Designing a minibinder against a Fibrobacter thioester dehydrase family protein

The target is a thioester dehydrase family protein from Fibrobacter, possibly a single domain of it, and the binder is an 89-residue miniprotein.

Target sequence: MTEVFDTKDLVSELVPHKGKMLLLNRVRDYDLKENSITTEIDIACDNMFYEDELGGVPVWVAFEYMAQSVSALSGICGRAKGEKPKTGFIMSVSGFKADVPVFKEGETVVVNVLENIRMDKAVTFEGFATVNGTLAVTAKLNTVEVDDPKSSLNLN

Starting binder: MTREETIEVFRYLLEKALERYREVYGEELTVEELLDGAPFFDILTYEGEKYAVKIVNRFMIVMKGENGEMEFVFQAYVDENGNFYILYS

Co-folded model of the target and the binder:
């Protein structure tokens, strides 16, 4: 039975982000078998990164939309198992390419992230951001799922 | 960037992140509280250049956009004993 996370209050239960720093408005869909999630962000003038000069939010923020989407997916996975969300963080981003400079006020950014490669705790996600049915941003996010951040440094 | 330049940018961005946290949440944090706290993200300026900065689990990830692309500038980690690790992309 699929849980619903269609408000910001409900999304806040999935992630450690607080207040204005939580950028996601809702989870549209997720697939724990494929380890994928689709989220939505409503661009409005009260958004933390909204710039009046641009009439919207700078496209670089899509990186954070994707990162928070991975975090939300981890939160959903943890809830399904009766566990706390795993601590995950981005080790690198590659191939970030944007075809627009700004997400305009009134647009809804649809973000999809899906697992591409998993090597134990190291997971690469493909990320996509779509506006008005047109792909606007693509990226690959290299992440690590750990309980102890120091172990991700591979200091051996 | 040299290691020394990276450390200087890192320290500056930490201070700017603390200022921004205060602006957004109205709370004063120590550096340790920011590093160990809830995830932080912002676009911060150093010497006229804008950087996308994420702080989570004692990591700082610094990125810069150019021509519709984004690249890591550096990634840094500070352990609980104050040992400083710089990771480059």
């Amino acid at each position: 039975m699929t849980e619903v996370f269609d408000t910001k209050d409900l999304v806040s239960e999935l992630v450690p982000h607080k207040g204005k720093m939580l950028l996601l408005n809702r989870v549209r869909d997720y697939d724990l078998k494929e380890n994928s999630i689709t989220t939505e962000i409503d661009i409005a003038c009260d958004n933390m990164f909204y710039e009046d000069e641009l009439g919207g939010v700078p496209v670089w923020v899509a990186f954070e939309y994707m990162a928070q989407s991975v975090s939300a997916l981890s939160g959903i996975c943890g809830r399904a198992k009766g566990e706390k969300p795993k601590t995950g963080f981005i080790m690198s981003v590659s191939g970030f390419k944007a075809d627009v400079p700004v997400f305009k006020e009134g647009e809804t950014v649809v973000v999809n992230v899906l697992e591409n490669i998993r090597m134990d705790k190291a997971v690469t996600f493909e990320g996509f951001a779509t506006v008005n049915g047109t792909l606007a941003v693509t990226a690959k996010l290299n992440t690590v799922e750990v309980d102890d951040p120091k172990s991700s440094l591979n200091l051996n | 960037m040299t290691r020394e330049e990276t450390i200087e940018v890192f320290r500056y961005l930490l201070e700017k992140a603390l200022e921004r946290y205060r602006e957004v949440y109205g709370e004063e944090l120590t550096v340790e509280e920011l590093l160990d706290g809830a995830p932080f993200f912002d676009i911060l300026t150093y010497e006229g250049e804008k950087y996308a900065v994420k702080i989570v689990n004692r990591f700082m990830i610094v990125m810069k956009g150019e021509n519709g692309e984004m690249e890591f500038v550096f990634q840094a980690y500070v352990d609980e004993n104050g040992n400083f690790y710089i990771l480059y992309s």

The site takes in the target's helical residues W60, F63 and E64, strand residues from G88 to A98, loop residues such as P16, H17 and F49, and L153 near the C-terminus. The binder meets it mainly with its strands. All structures here, and all gains, losses and ties, are computed rather than measured. Each round is compared with the reference, the best design so far, which is initially the starting binder.

Round 1. With I61→T + Y85→K in the binder, the modelled interaction gets stronger. Isoleucine 61, on the third strand, lies against target I90, whereas threonine hydrogen-bonds to the backbone of target M91 and touches S92. A small polar side chain plausibly suits a strand with backbone groups available. On the fifth strand, lysine gives up the tyrosine's contact with target L153 and L155. The credit cannot be split, and both changes enter the reference.

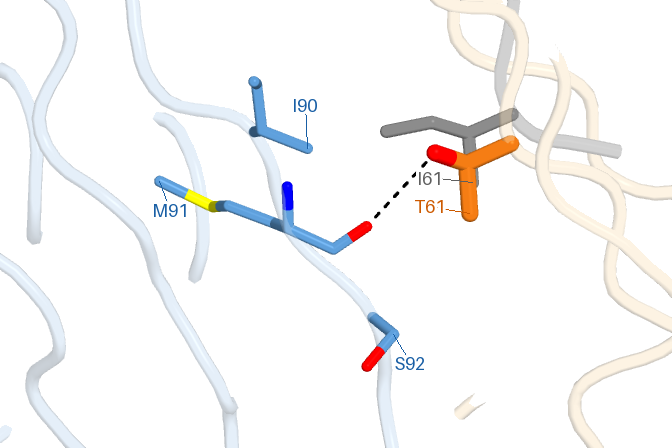
Binder I61→T beside target I90, M91 and S92, with the old side chain gray, the new one orange and the target's residues blue. The close-ups each come from a single predicted structure, whose polar contacts are dashed; the discussion ignores those that don't recur across predictions.

Round 2. G65→S + Y77→F makes the modelled interaction weaker. Serine, on the binder's third strand, rests on target W60, which glycine only grazes. On the fourth strand, losing the hydroxyl takes residue 77 from a faint touch on target L153 to contact with L155. Elsewhere, binder V24, F41 and V56 lose target M48, V61 and G88, respectively, which may outweigh the gains. Neither change is kept.

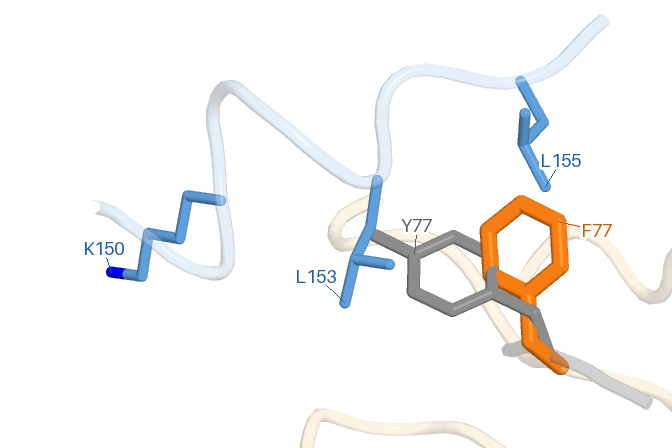
Binder Y77→F with target K150, L153 and L155.

Round 3. After K54→A + E69→K + K85→Y, the modelled interaction is weaker. Binder K54, on the second strand, lies against target F63 and forms a salt bridge with E64, and alanine can do neither. That is the likeliest cost, since binder residue 69 hardly reaches the target with either charge. The restored tyrosine 85 finds target L155 again, but the combination is dropped.

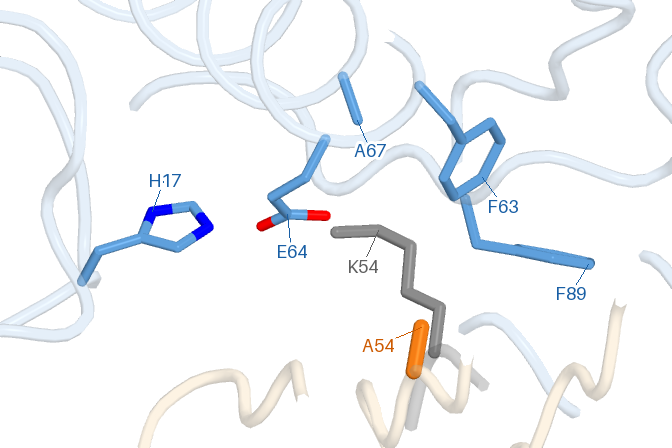
Binder K54→A with target H17, F63, E64, A67 and F89.

Round 4. K54→R + F59→Y + M63→P leaves the modelled interaction much weaker. Arginine preserves the lysine's contacts, salt bridge included. On the binder's third strand, residue 59 moves from target I90 to L153, and proline 63 keeps target F63 but loses the methionine's reach to V93. Proline lacks a backbone NH and fits poorly within strands, making it a natural suspect, though it is not tested alone. The reference stands.

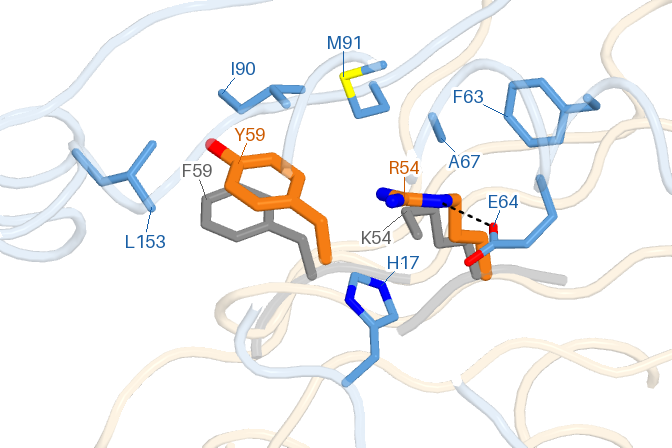
Binder K54→R + F59→Y with target H17, F63, E64, A67, I90, M91 and L153.

Round 5. The modelled interaction gets much weaker with F41→A + N57→S + E69→K. Binder F41, on the first strand, spans target F49, V61, F63 and E64, while alanine touches only E64, probably leaving a largely hydrophobic pocket unfilled. In a binder loop, serine 57 stays against target P149 but loses the asparagine's hydrogen bond to T87. Binder residue 69 remains marginal. All three are discarded.

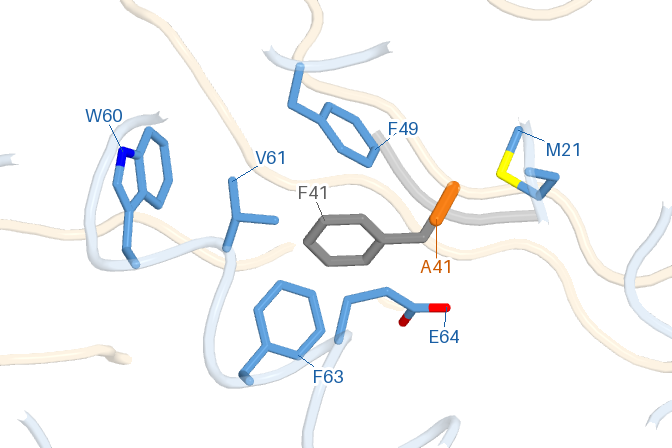
Binder F41→A with target M21, F49, W60, V61, F63 and E64.

Round 6. For N57→W + I86→M, the modelled interaction comes out much weaker. The variant cannot be placed on the target with confidence, so its contacts are unknown. In the reference, binder N57 hydrogen-bonds to target T87 and touches P149, while binder I86, on the fifth strand, has no lasting contact. Tryptophan may be too bulky for the loop, or methionine may disturb the fold, but both are guesses. Neither is kept.

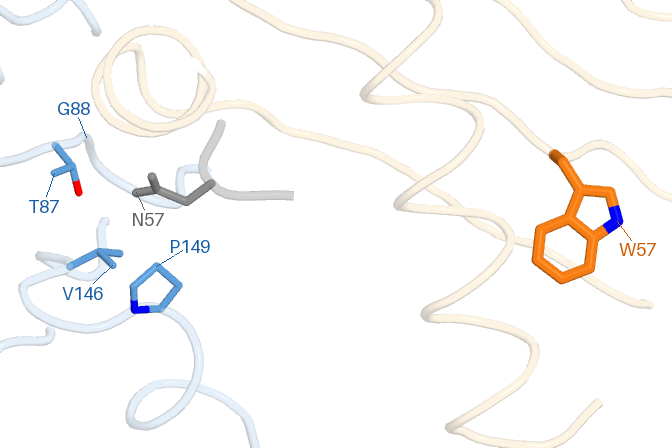
Binder N57→W, with the variant laid onto the earlier design's pose, beside target T87, G88, V146 and P149.

Round 7. F41→N + N57→D + G65→L gives a much weaker modelled interaction. Like alanine, asparagine at binder position 41 retains only target E64, and its polar amide seems a poor partner for the rings of target F49 and F63. Aspartate 57 touches target P149 but loses the hydrogen bond to T87. Leucine 65 adds contact with target W60, yet the set is rejected.

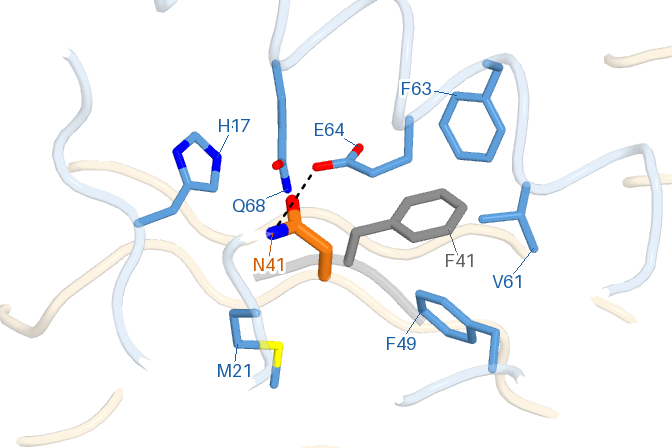
Binder F41→N with target H17, M21, F49, V61, F63, E64 and Q68.

Round 8. With E69→F + M70→Y, both on the binder's fourth strand, the modelled interaction becomes much weaker. Phenylalanine 69 only skims target F96. Methionine 70 lies against target W60, V93 and F96, and its backbone hydrogen-bonds to that of F96. Tyrosine loses that bond and V93, instead bonding to the backbone of target W60 and touching F63 and F96. Disturbed strand pairing may contribute, but the contacts leave the size of the drop unexplained. The reference stays.

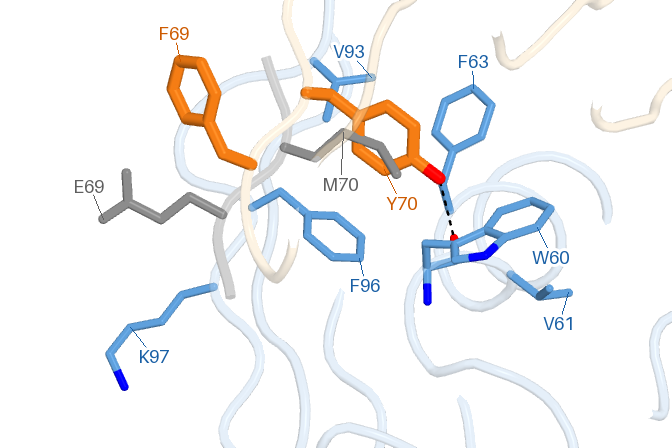
Binder M70→Y + E69→F with target W60, V61, F63, V93, F96 and K97.

Round 9. I43→L + G65→R weakens the modelled interaction. Binder residue 43, on the first strand, shifts from target P58 to W60, and arginine 65 settles on the same tryptophan. Meanwhile, binder F41 loses target V61 and binder K54 loses target F63. Extra contact with W60 is apparently no guarantee of improvement, and both changes are dropped.

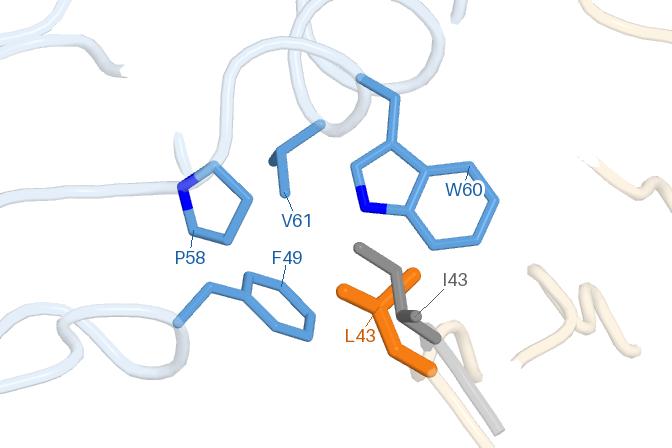
Binder I43→L with target F49, P58, W60 and V61.

Round 10. Under T6→V + N57→E + G65→L, the modelled interaction gets stronger. Glutamate 57 keeps the hydrogen bond to target T87 and, with its longer side chain, lies against T87 and V146 instead of P149. Leucine 65 offers target W60 a nonpolar surface that glycine lacks. Binder residue 6, in the first helix, has no stable target contact before or after. Leucine 65 also appears in round 7, which suggests the loss there comes from its companions. All three changes join the reference.

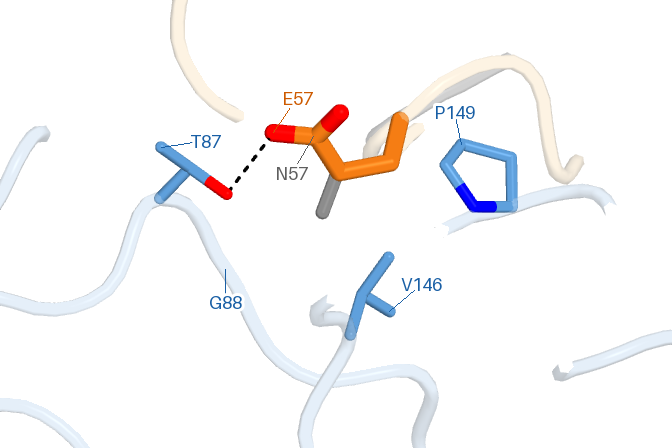
Binder N57→E with target T87, G88, V146 and P149.

Round 11. E57→N + Q75→E leaves the modelled interaction about the same. Asparagine 57 now only brushes target T87, G88, V146 and P149, without the hydrogen bond. Binder residue 75, on the fourth strand, grazes target I90 and M91 either way. Unless the changes offset each other, glutamate 57 is probably not the main source of the previous gain. The reference is retained.

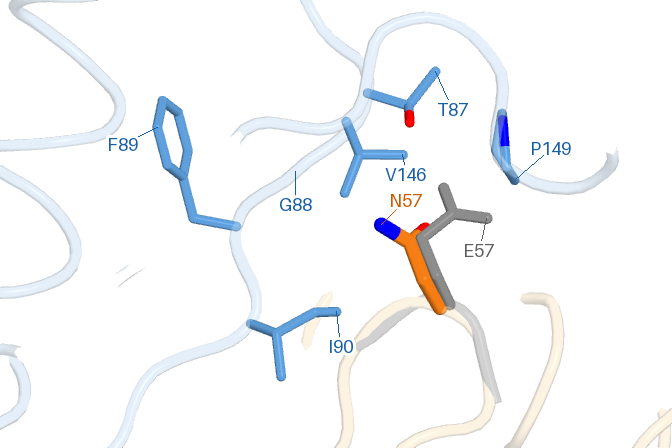
Binder E57→N with target T87, G88, F89, I90, V146 and P149.

Round 12. With F59→M + L65→W + M70→Y, the modelled interaction is essentially unchanged. Methionine 59 trades target I90 and P149 for F89 and keeps L153. Tryptophan 65 covers target F96 as well as W60, while tyrosine 70 again bonds to the W60 backbone and loses V93. Binder R20, E57 and T61 each lose a hydrogen bond, so gains and losses may cancel. Tyrosine 70 seems tolerable in this setting, but nothing is carried forward.

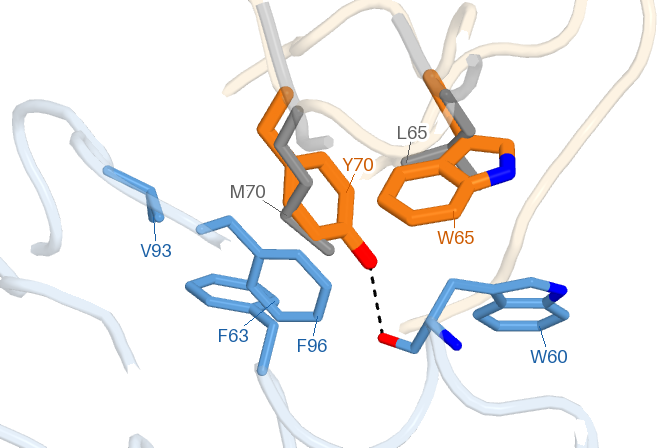
Binder M70→Y + L65→W with target W60, F63, V93 and F96.

Round 13. L29→Y + E33→D + G68→L makes the modelled interaction stronger. Binder residues 29, in a loop, and 33, in the second helix, make no persistent target contact in either form. Glycine 68, also in a loop, forms a backbone hydrogen bond with target A98. Leucine keeps it and nestles against target A98, V100 and P101. Covering this nonpolar patch is the most direct explanation, although the other changes could act through the fold. All three pass into the reference.

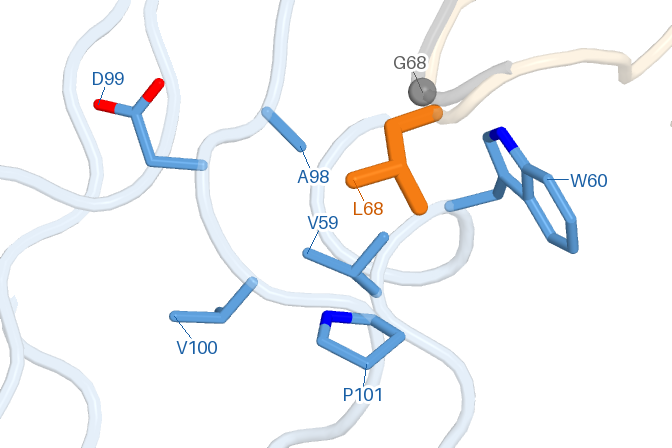
Binder G68→L with target V59, W60, A98, D99, V100 and P101.

Round 14. The modelled interaction turns much weaker with R20→F + P39→F + F59→M. Binder R20, in the first helix, touches target M48 and hydrogen-bonds to its backbone, whereas phenylalanine cannot donate that bond and lies against target M21. Binder residue 39 still touches target P16 and H17, though removing proline may loosen its loop. Methionine 59 exchanges target I90 and L153 for F89. Its presence in round 12 points some suspicion at the other two changes. None is kept.

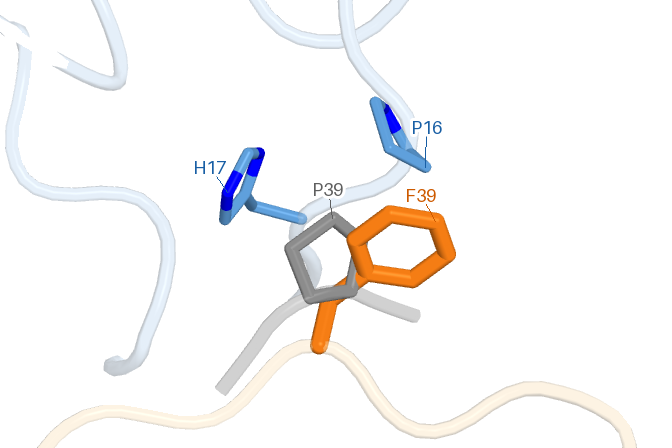
Binder P39→F with target P16 and H17.

Round 15. F41→L + K50→I + E57→D results in a much weaker modelled interaction. Leucine 41 keeps the phenylalanine's partners and adds target M21, while binder residue 50, on the second strand, touches target W60 either way. The shorter aspartate 57 loses the hydrogen bond to target T87 and contact with V146, and binder T61 loses target M91 and S92. Leucine may fit the pocket less well than a flat ring, though its contacts do not show this. The reference stands.

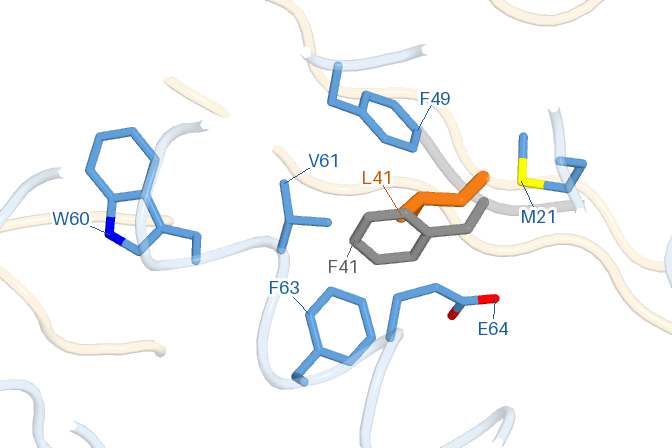
Binder F41→L with target M21, F49, W60, V61, F63 and E64.

The best design is the one from round 13, carrying T6→V + L29→Y + E33→D + N57→E + I61→T + G65→L + G68→L + Y85→K. Its modelled interaction is much stronger than the starting binder's, and its interface is predicted with confidence.

Final binder: MTREEVIEVFRYLLEKALERYREVYGEEYTVEDLLDGAPFFDILTYEGEKYAVKIVERFMTVMKLENLEMEFVFQAYVDENGNFKILYS

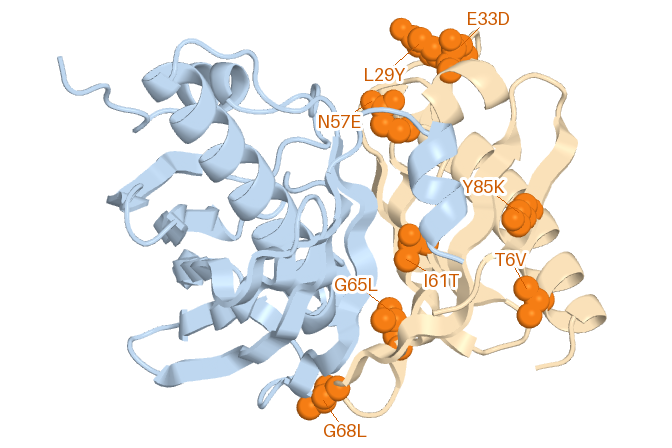
The final complex, with the target pale blue, the binder pale orange and side chains that differ from the start as orange spheres.

So what does this target want? The predictions favor a strand-based face with hydrophobic side chains: phenylalanine at binder position 41 against target F49 and F63, leucine at 65 on target W60, and leucine at 68 against target A98, V100 and P101. Binder M63 and M70 cover target F63 and V93, and binder F59 covers target I90 and L153. Among these, the predictions favor well-placed polar groups: lysine 54 for target E64, threonine 61 for the target M91 backbone, arginine 20 for the target M48 backbone, and glutamate or asparagine at 57 near target T87.

They argue against shrinking binder F41, removing the charge at 54, putting proline at 63, using serine, aspartate or tryptophan at 57, and replacing R20 and P39 with phenylalanine. Every round combines changes, and every replacement of F41 comes with one at 57, so these preferences are inferences about single positions that still need testing one at a time.